Mutations in a nanobody designed against Nonlabens thioredoxin

The target was thioredoxin from Nonlabens, with the sequence: MSKFGELINTEKPVLLSFFTEWNEESQSMQDILKNVAATLGDQAKVIKINVDKNVELSNALRIKTLPTFILYKSGEMMWRQSGIQDGNALVTLLQQYS

The starting nanobody, numbered sequentially and not by an antibody scheme, was: QVQLVESGGGLVQAGGSLRLSCAASGFTFPINTVRWYRQAPGKEREWVAAITIGGGSTYYADSVKGRFTISRDNAKNTVYLQMNSLKPEDTAVYYCNVNVQLSPFEDEDYWGQGTQVTVSA

Here is the predicted structure of the unmutated complex.
Amino acid sequence: MSKFGELINTEKPVLLSFFTEWNEESQSMQDILKNVAATLGDQAKVIKINVDKNVELSNALRIKTLPTFILYKSGEMMWRQSGIQDGNALVTLLQQYS
Amino acid sequence: QVQLVESGGGLVQAGGSLRLSCAASGFTFPINTVRWYRQAPGKEREWVAAITIGGGSTYYADSVKGRFTISRDNAKNTVYLQMNSLKPEDTAVYYCNVNVQLSPFEDEDYWGQGTQVTVSA
């Protein structure tokens, strides 16, 4: 199983957040994502993926604009959306899959 | 047919103000976030501001914080960008962008054609 496959192959939901260090729009989500992770604790994982360091994965997932969020559960993509998201919306979404 | 129409651009002196509009129509899928980008000649398109439709939260690039305000009128399906204290560096074509959720696994970006903002010294 690939390193990515191991990352997403869990029963708890995993939210991936795609970003780059140079993309201000995706950087605006950092504090929000920290708060989302803190709120959910053990119920979910929130993982940031640097697109510049993960080019092949990002191309395979067709990451176009940033930020892009993808929710996985048990190795399956359950939801994706590009653009800034409200923190409370992300908490509610992840709770639905917990 | 999905359409985004920007308007409100023009020529203005430094220190002046403009209000841009982004009118959205033809969407049959939920819109989550509306964003403003801009592109100056010879430069990459850059993000300016965003508003979430559900929560109404607003976000701004550092270069425009305190000068620009994004807002919405959901009844008119329109998002505004109030630009105050304009600088020559704000000269660009301004684009609105929406991302829509076509299915749980698929989303799509839509772009307007842009509106020119020119700020003279």
């Amino acid at each position: 199983m690939s390193k990515f496959g191991e990352l997403i192959n869990t029963e708890k939901p995993v939210l991936l957040s795609f970003f780059t260090e140079w993309n201000e729009e995706s950087q605006s989500m950092q504090d929000i994502l920290k708060n989302v992770a803190a709120t959910l604790g053990d119920q979910a994982k929130v993982i940031k993926i640097n697109v510049d360091k993960n080019v092949e994965l990002s191309n395979a997932l067709r990451i176009k604009t940033l930020p892009t969020f993808i929710l996985y559960k048990s190795g399956e993509m359950m939801w994706r959306q590009s653009g800034i998201q409200d923190g409370n919306a992300l908490v509610t979404l992840l709770q639905q899959y917990s | 047919q999905v359409q985004l129409v920007e308007s409100g651009g023009g020529l203005v002196q430094a220190g002046g103000s403009l209000r841009l509009s982004c009118a959205a129509s033809g969407f049959t899928f939920p819109i989550n976030t509306v964003r403003w980008y801009r592109q100056a000649p010879g430069k990459e398109r850059e993000w300016v501001a965003a508003i979430t439709i559900g929560g109404g939260s607003t976000y701004y690039a550092d270069s425009v914080k305190g000068r620009f305000t994004i807002s919405r009128d959901n009844a008119k399906n329109t998002v505004y960008l109030q630009m105050n204290s304009l600088k020559p560096e704000d000269t660009a074509v301004y684009y609105c962008n929406v991302n829509v959720q076509l299915s749980p696994f698929e989303d799509e970006d839509y772009w307007g054609q842009g509106t020119q903002v020119t700020v003279s010294a």

Nothing was measured in a laboratory, and every structure and effect described here was a computational prediction.

The first round combined Thr52Val in the binder's CDR2 with Glu106Asp in CDR3. For this variant, predicted affinity declined. Valine kept threonine's packing against target Ile84, Gln85 and Asp86 but, lacking a hydroxyl, lost the hydrogen bond to Asp86. Binder Glu106 had only grazed target Arg80, so the missing bond seemed the likelier cause. The starting sequence remained the working design.

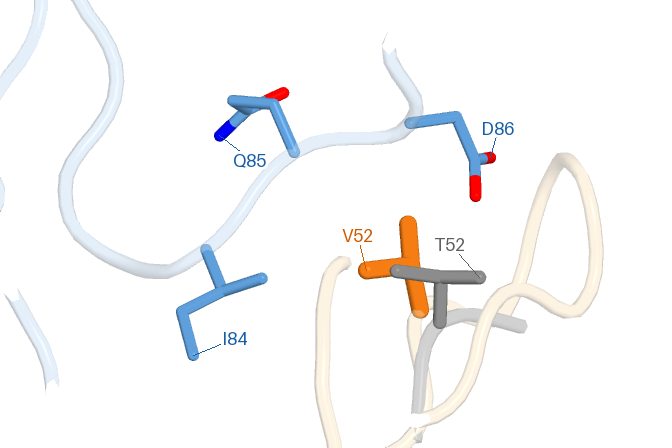
Thr52Val beside target Ile84, Gln85 and Asp86, with the old side chain gray, the new one orange and target residues blue. Dashes in these pictures mark polar contacts in a single prediction; the text goes by what most predictions agree on, which may be fewer bonds.

The next round concerned Thr33Phe in CDR1, and predicted binding worsened greatly. Threonine had donated or accepted a hydrogen bond at the backbone of target Ile84, whereas the variant could not be placed reliably on the target. A position so close to the target's main chain probably had no room for an aromatic ring.

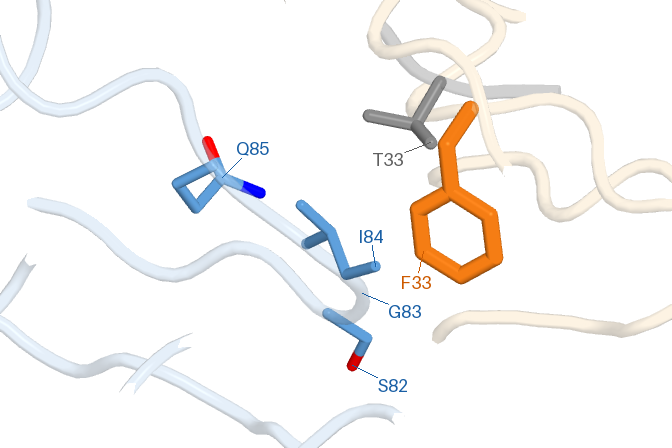
Thr33Phe beside target Ser82, Gly83, Ile84 and Gln85.

Once Gly55Glu in CDR2 and Asn99Asp and Pro104Asn in CDR3 were introduced, the nanobody was predicted to bind far more weakly. Binder Gly55 and Pro104 had made backbone hydrogen bonds to target Asp86 and Arg80, respectively, and Asn99 had rested on target Ser82. No dependable complex emerged. Repulsion between the new glutamate and Asp86 was one plausible contributor.

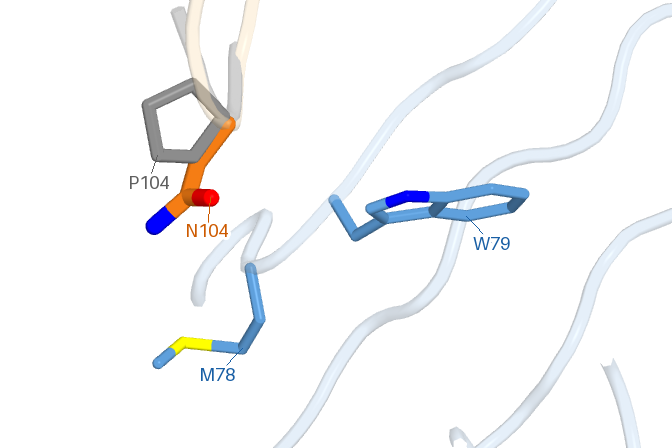
Pro104Asn beside target Met78 and Trp79.

For the variant with Arg35Gly in CDR1 and Gln101Glu in CDR3, computed affinity fell steeply. The arginine had formed a salt bridge with target Glu25 and a hydrogen bond with Thr65, while the glutamine had bonded to the backbone of target Arg80. The variant's placement was uncertain. Removing a positive charge and adding a negative one probably suited this partly acidic site poorly.

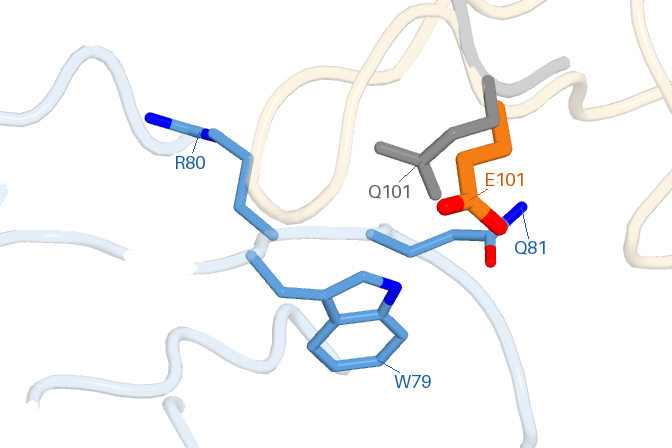
Gln101Glu, overlaid on the earlier pose, beside target Trp79, Arg80 and Gln81.

Asn99Tyr in CDR3 was examined alone, and predicted binding improved greatly. Asparagine had packed only against target Ser82, but the larger ring also reached Thr65. The pose shifted, bringing binder Thr33 and Ala50 against target Ile84, while framework Trp47 exchanged Ile84 for target Ser28. The added packing apparently outweighed losses such as the hydrogen bond from binder Tyr37 to target Glu25. This variant became the working design.

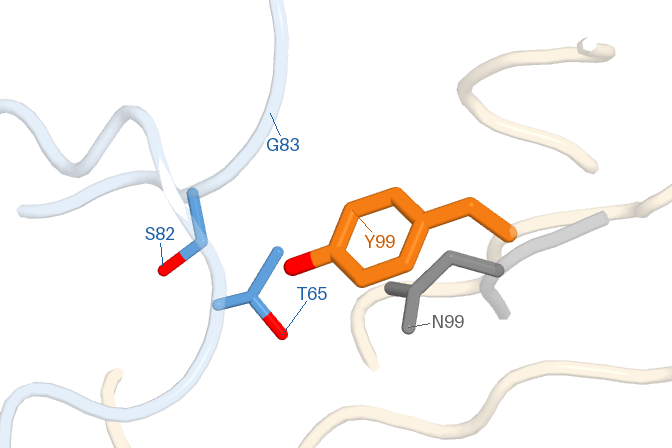
Asn99Tyr beside target Thr65, Ser82 and Gly83, with the old binder overlaid on the new pose.

With Pro104Ile introduced into CDR3, the nanobody became a weaker predicted binder. Isoleucine preserved both the backbone hydrogen bond and the packing with target Arg80, so the contacts did not explain the decline. Proline restricts its own backbone and may have helped hold the loop in shape.

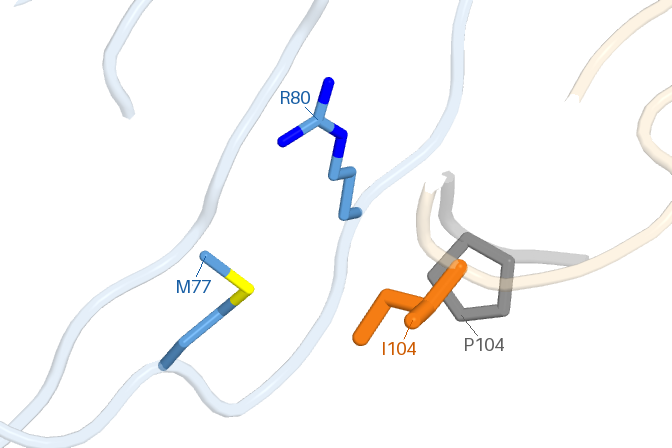
Pro104Ile beside target Met77 and Arg80.

For the combination of Ser57Asn and Tyr59Leu in CDR2 with Pro104Gln, modelled affinity dropped sharply. Binder Tyr59 had covered target Ser28, Met29, Ile32 and Ile84 and bonded to the backbone of Gln85, whereas the smaller leucine reached only Ser28 and Ile84. Binder Asn57 picked up a bond to that backbone but lacked serine's side-chain bond to target Asp86. Reduced hydrophobic cover, the altered bonding and the loss of proline could each have contributed.

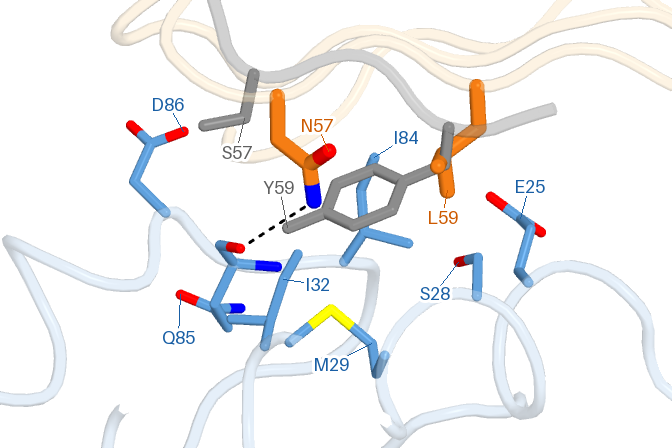
Tyr59Leu and Ser57Asn beside target Ser28, Met29, Ile32, Ile84, Gln85 and Asp86.

The following round joined Thr33Leu, Gly55Phe and Tyr99Thr, one in each CDR, and predicted binding was much worse. Leucine packed against target Gly83 and Ile84, and phenylalanine against target Asp86, Asn88 and Ala89. However, the backbone bonds from binder positions 55 and 57 to Asp86 disappeared, and Thr99 lost target Thr65 and scarcely reached Ser82. The new bulk seemed a poor substitute for those interactions.

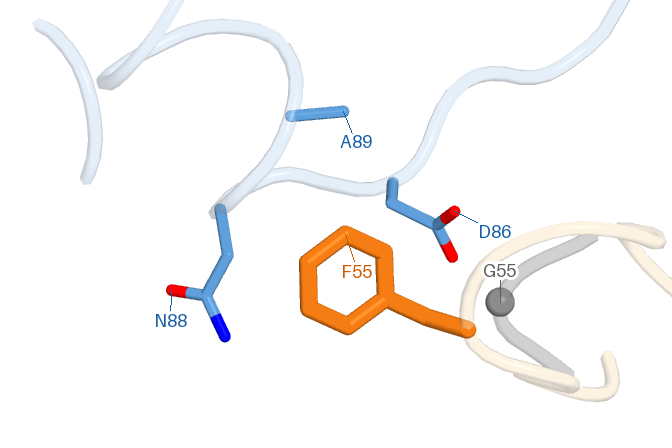
Gly55Phe beside target Asp86, Asn88 and Ala89.

Once Thr33Ser, Gly55Glu and Gln101Glu were introduced, the nanobody was expected to bind far more weakly. The original residues had contacted target Ile84, Asp86 and the Gln81–Ser82 stretch, respectively, and no trustworthy arrangement was found for their replacements. Both glutamates had appeared in earlier large declines, which cast suspicion on the added negative charge, although neither was tested alone.

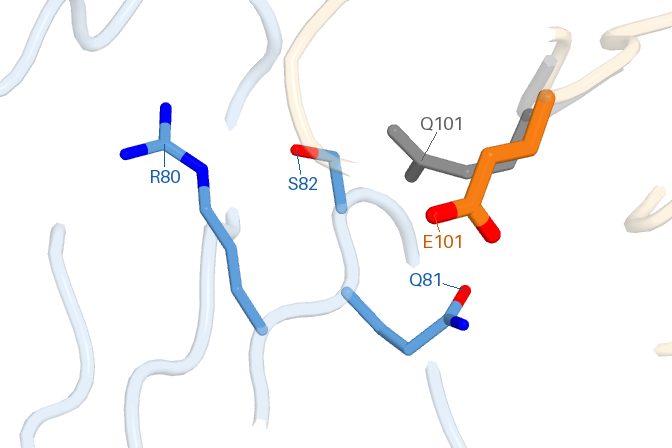
Gln101Glu, overlaid on the earlier pose, beside target Arg80, Gln81 and Ser82.

For the Pro104Leu variant, predicted affinity declined. Leucine retained the contacts with target Arg80 and even added packing against Met77. As with isoleucine, the contacts offered no explanation, and the result again suggested that proline's constraint on CDR3 mattered more than extra hydrophobic surface.

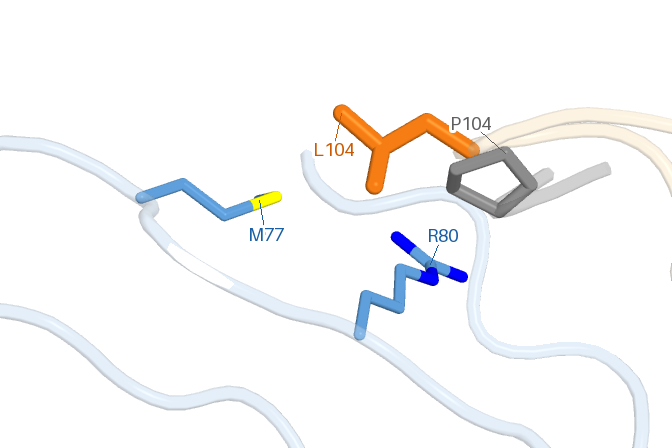
Pro104Leu beside target Met77 and Arg80.

Gly56Tyr in CDR2 and Tyr99Phe were assessed together, and computed binding worsened. Binder position 56 only brushed target Asp86 before and after, and phenylalanine kept the packing against target Thr65 and Ser82. The contacts left the decline unexplained. Losing either glycine's backbone freedom or tyrosine's hydroxyl might have been responsible.

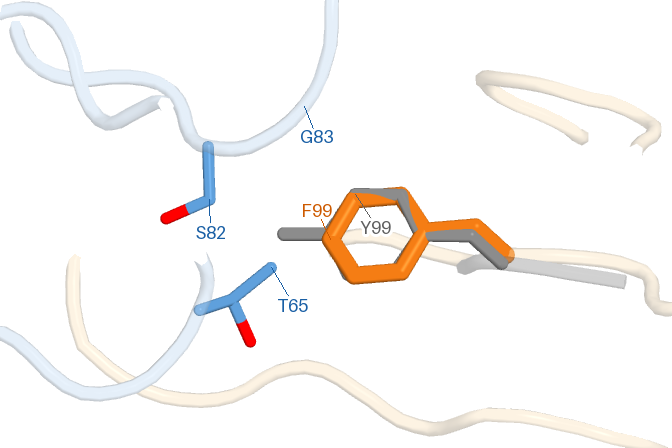
Tyr99Phe beside target Thr65, Ser82 and Gly83.

After Thr33Ser in CDR1 and Asp109Glu in CDR3 were introduced, the nanobody became a tighter predicted binder. Serine sat more loosely against target Ile84 than threonine had, and glutamate just reached target Thr65, where aspartate had made no lasting contact. The benefit may have been indirect, since binder Tyr99 gained a hydrogen bond to Thr65 and packing against target Gly83, and binder Tyr37 regained its bond to target Glu25. Both mutations entered the working design, their separate effects unknown.

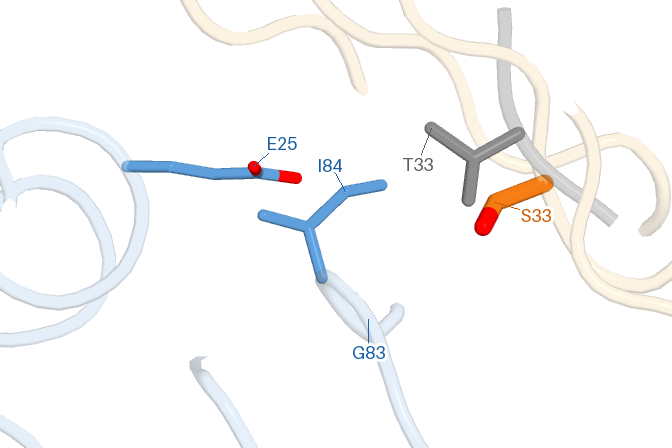
Thr33Ser beside target Glu25, Gly83 and Ile84.

For the variant carrying Thr52Asn and Gly56Ala in CDR2 with Pro104Lys, modelled affinity fell. Asparagine bonded to the backbone of target Ile84 in place of threonine's bond to Asp86, and binder Gly55 and Ser57 also lost their backbone bonds to that aspartate. Alanine made no stable contact, and lysine kept the backbone bond to target Arg80. The loosened hold on Asp86 offered a likely explanation, alongside the removal of proline.

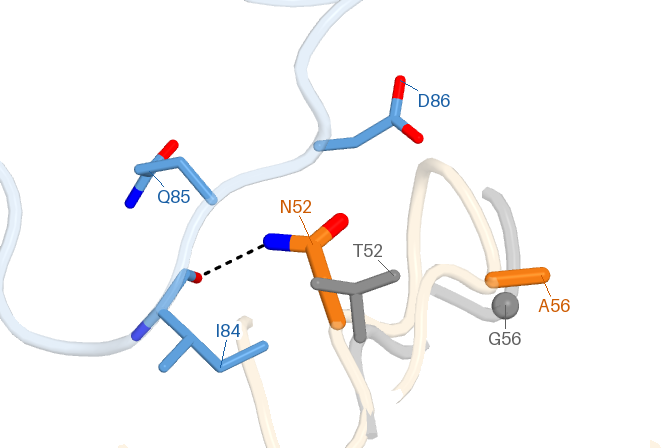
Thr52Asn and Gly56Ala beside target Ile84, Gln85 and Asp86.

Another round brought together Asn32Leu in CDR1, Tyr99Leu and the reversion Glu109Asp, and predicted binding improved. Binder Leu32 packed against target Gln81 and Ser82, where asparagine had met only Gln81. Binder Leu99 gave up tyrosine's hydrogen bond and its contact with target Gly83 but still covered Thr65 and Ser82, suggesting that an aliphatic side chain could serve there. The restored aspartate made no persistent contact. No single mutation could be credited, and all three passed into the working design.

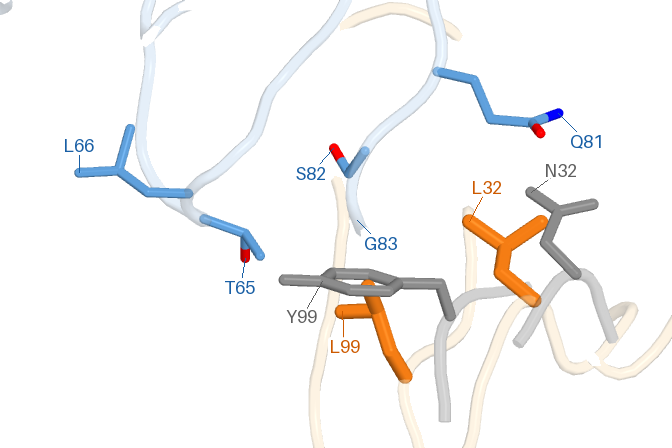
Tyr99Leu and Asn32Leu beside target Thr65, Gln81, Ser82 and Gly83.

Once Gly54His and Ser57Glu in CDR2 and Phe105Val in CDR3 were introduced, the nanobody was predicted to bind more weakly. Histidine, like glycine, hardly met the target. Glutamate reached the backbone of target Gly87 but replaced serine's side-chain bond to Asp86 with a nearby like charge, which was probably unfavorable. Valine kept only target Arg80, where phenylalanine had also covered Leu61, Arg62 and Met77.

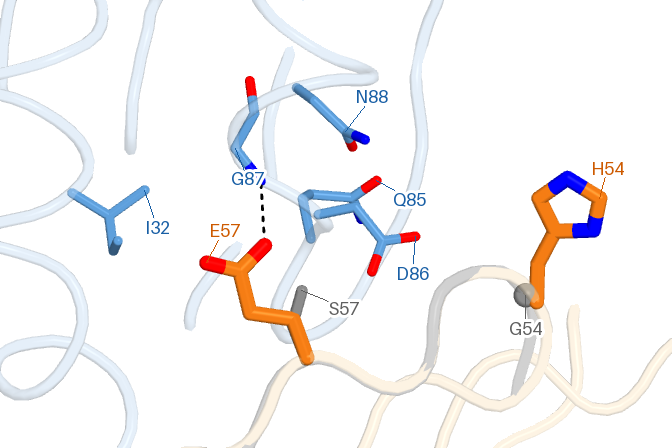
Ser57Glu and Gly54His beside target Gln85, Asp86 and Gly87.

For the variant with Tyr59Thr in CDR2 and Gln101Asp in CDR3, computed affinity declined greatly. No credible complex was obtained, so only the old contacts offered clues. Threonine was probably too short to replace tyrosine across target Met29, Ile32 and Ile84. Aspartate, unlike glutamine, had no side-chain donor to offer the backbone of target Ser82.

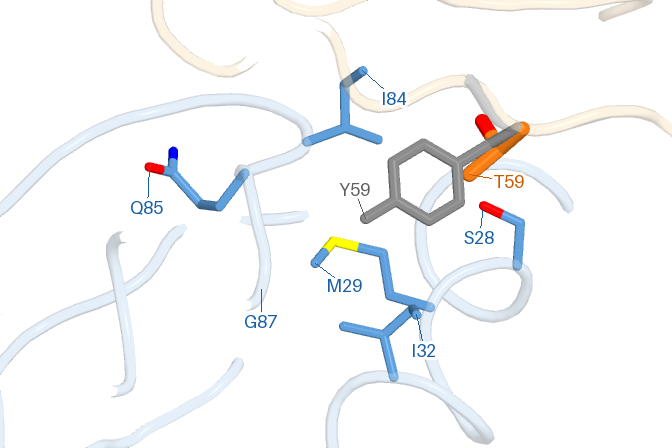
Tyr59Thr, overlaid on the earlier pose, beside target Ser28, Met29, Ile32, Ile84 and Gln85.

Phe105Ile in CDR3 was considered by itself, and predicted binding held about steady. Isoleucine stayed against target Arg80 but lost the ring's contacts with Leu61, Arg62 and Met77, which therefore seemed dispensable. Valine had shed the same contacts, hinting that the decline in that round owed more to its CDR2 mutations. The working design kept phenylalanine.

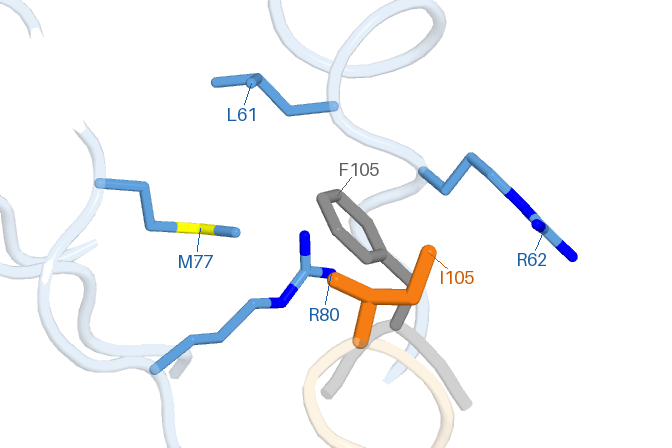
Phe105Ile beside target Leu61, Arg62, Met77 and Arg80.

With Gln101Ser and Asp107Gly introduced into CDR3, the nanobody became a far weaker predicted binder. The aspartate had hydrogen-bonded to target Thr65 and Ser82 and, through its backbone, to Lys64, while the glutamine had bonded to the backbone of Ser82. The variant had no well-defined position on the target. Trimming both side chains probably dismantled this polar network, and glycine may also have loosened the loop.

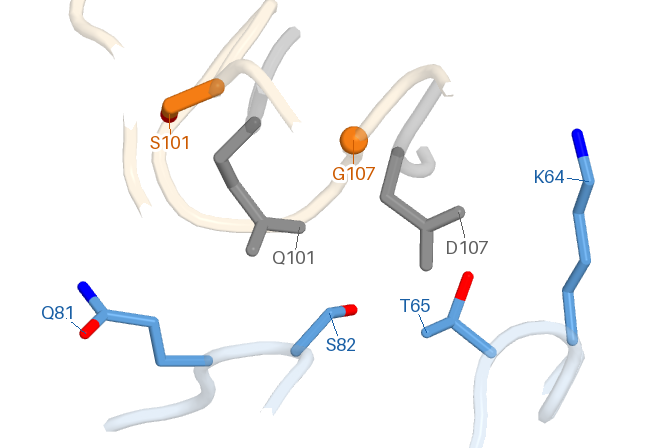
Asp107Gly and Gln101Ser, overlaid on the earlier pose, beside target Lys64, Thr65, Gln81 and Ser82.

The best design overall carried Asn32Leu, Thr33Ser and Asn99Leu, had a confidently modelled interface, and was predicted to bind far better than the starting nanobody. Its sequence was: QVQLVESGGGLVQAGGSLRLSCAASGFTFPILSVRWYRQAPGKEREWVAAITIGGGSTYYADSVKGRFTISRDNAKNTVYLQMNSLKPEDTAVYYCNVLVQLSPFEDEDYWGQGTQVTVSA

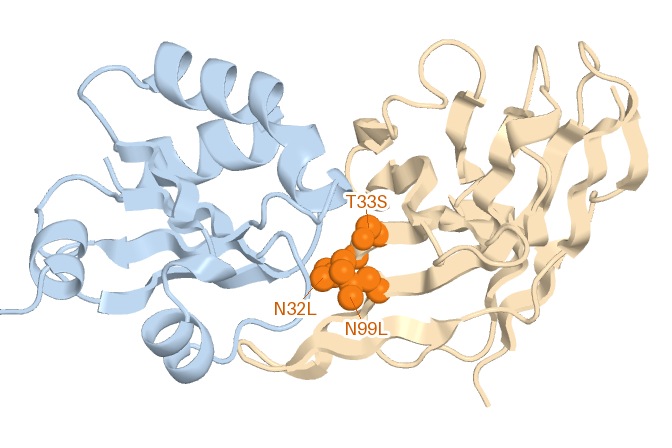
The whole final complex, with the target pale blue, the binder pale orange and side chains that differ from the start as orange spheres.

Taken together, the predictions favored a side chain at binder position 99 large enough to span target Thr65 and Ser82. Tyrosine gave the only gain traced to a single mutation, and leucine served in combination with Leu32. They also favored a small residue at binder position 33 beside target Ile84, and a CDR2 in which the hydroxyls of Thr52 and Ser57 and the backbone of Gly55 bonded to target Asp86. The best design retained aromatic Tyr59 over the target's hydrophobic Met29, Ile32 and Ile84, positive Arg35 opposite target Glu25, and polar Gln101 and Asp107 at target Ser82. Support for these residues, as for the CDR2 bonds, came only from combined mutations.

Binder position 105 accepted either phenylalanine or isoleucine, whereas every variant lacking Pro104 fared worse. The predictions also disfavored designs with bulk at binder position 33, a smaller residue at 59, or an acidic side chain at 55, 57 or 101.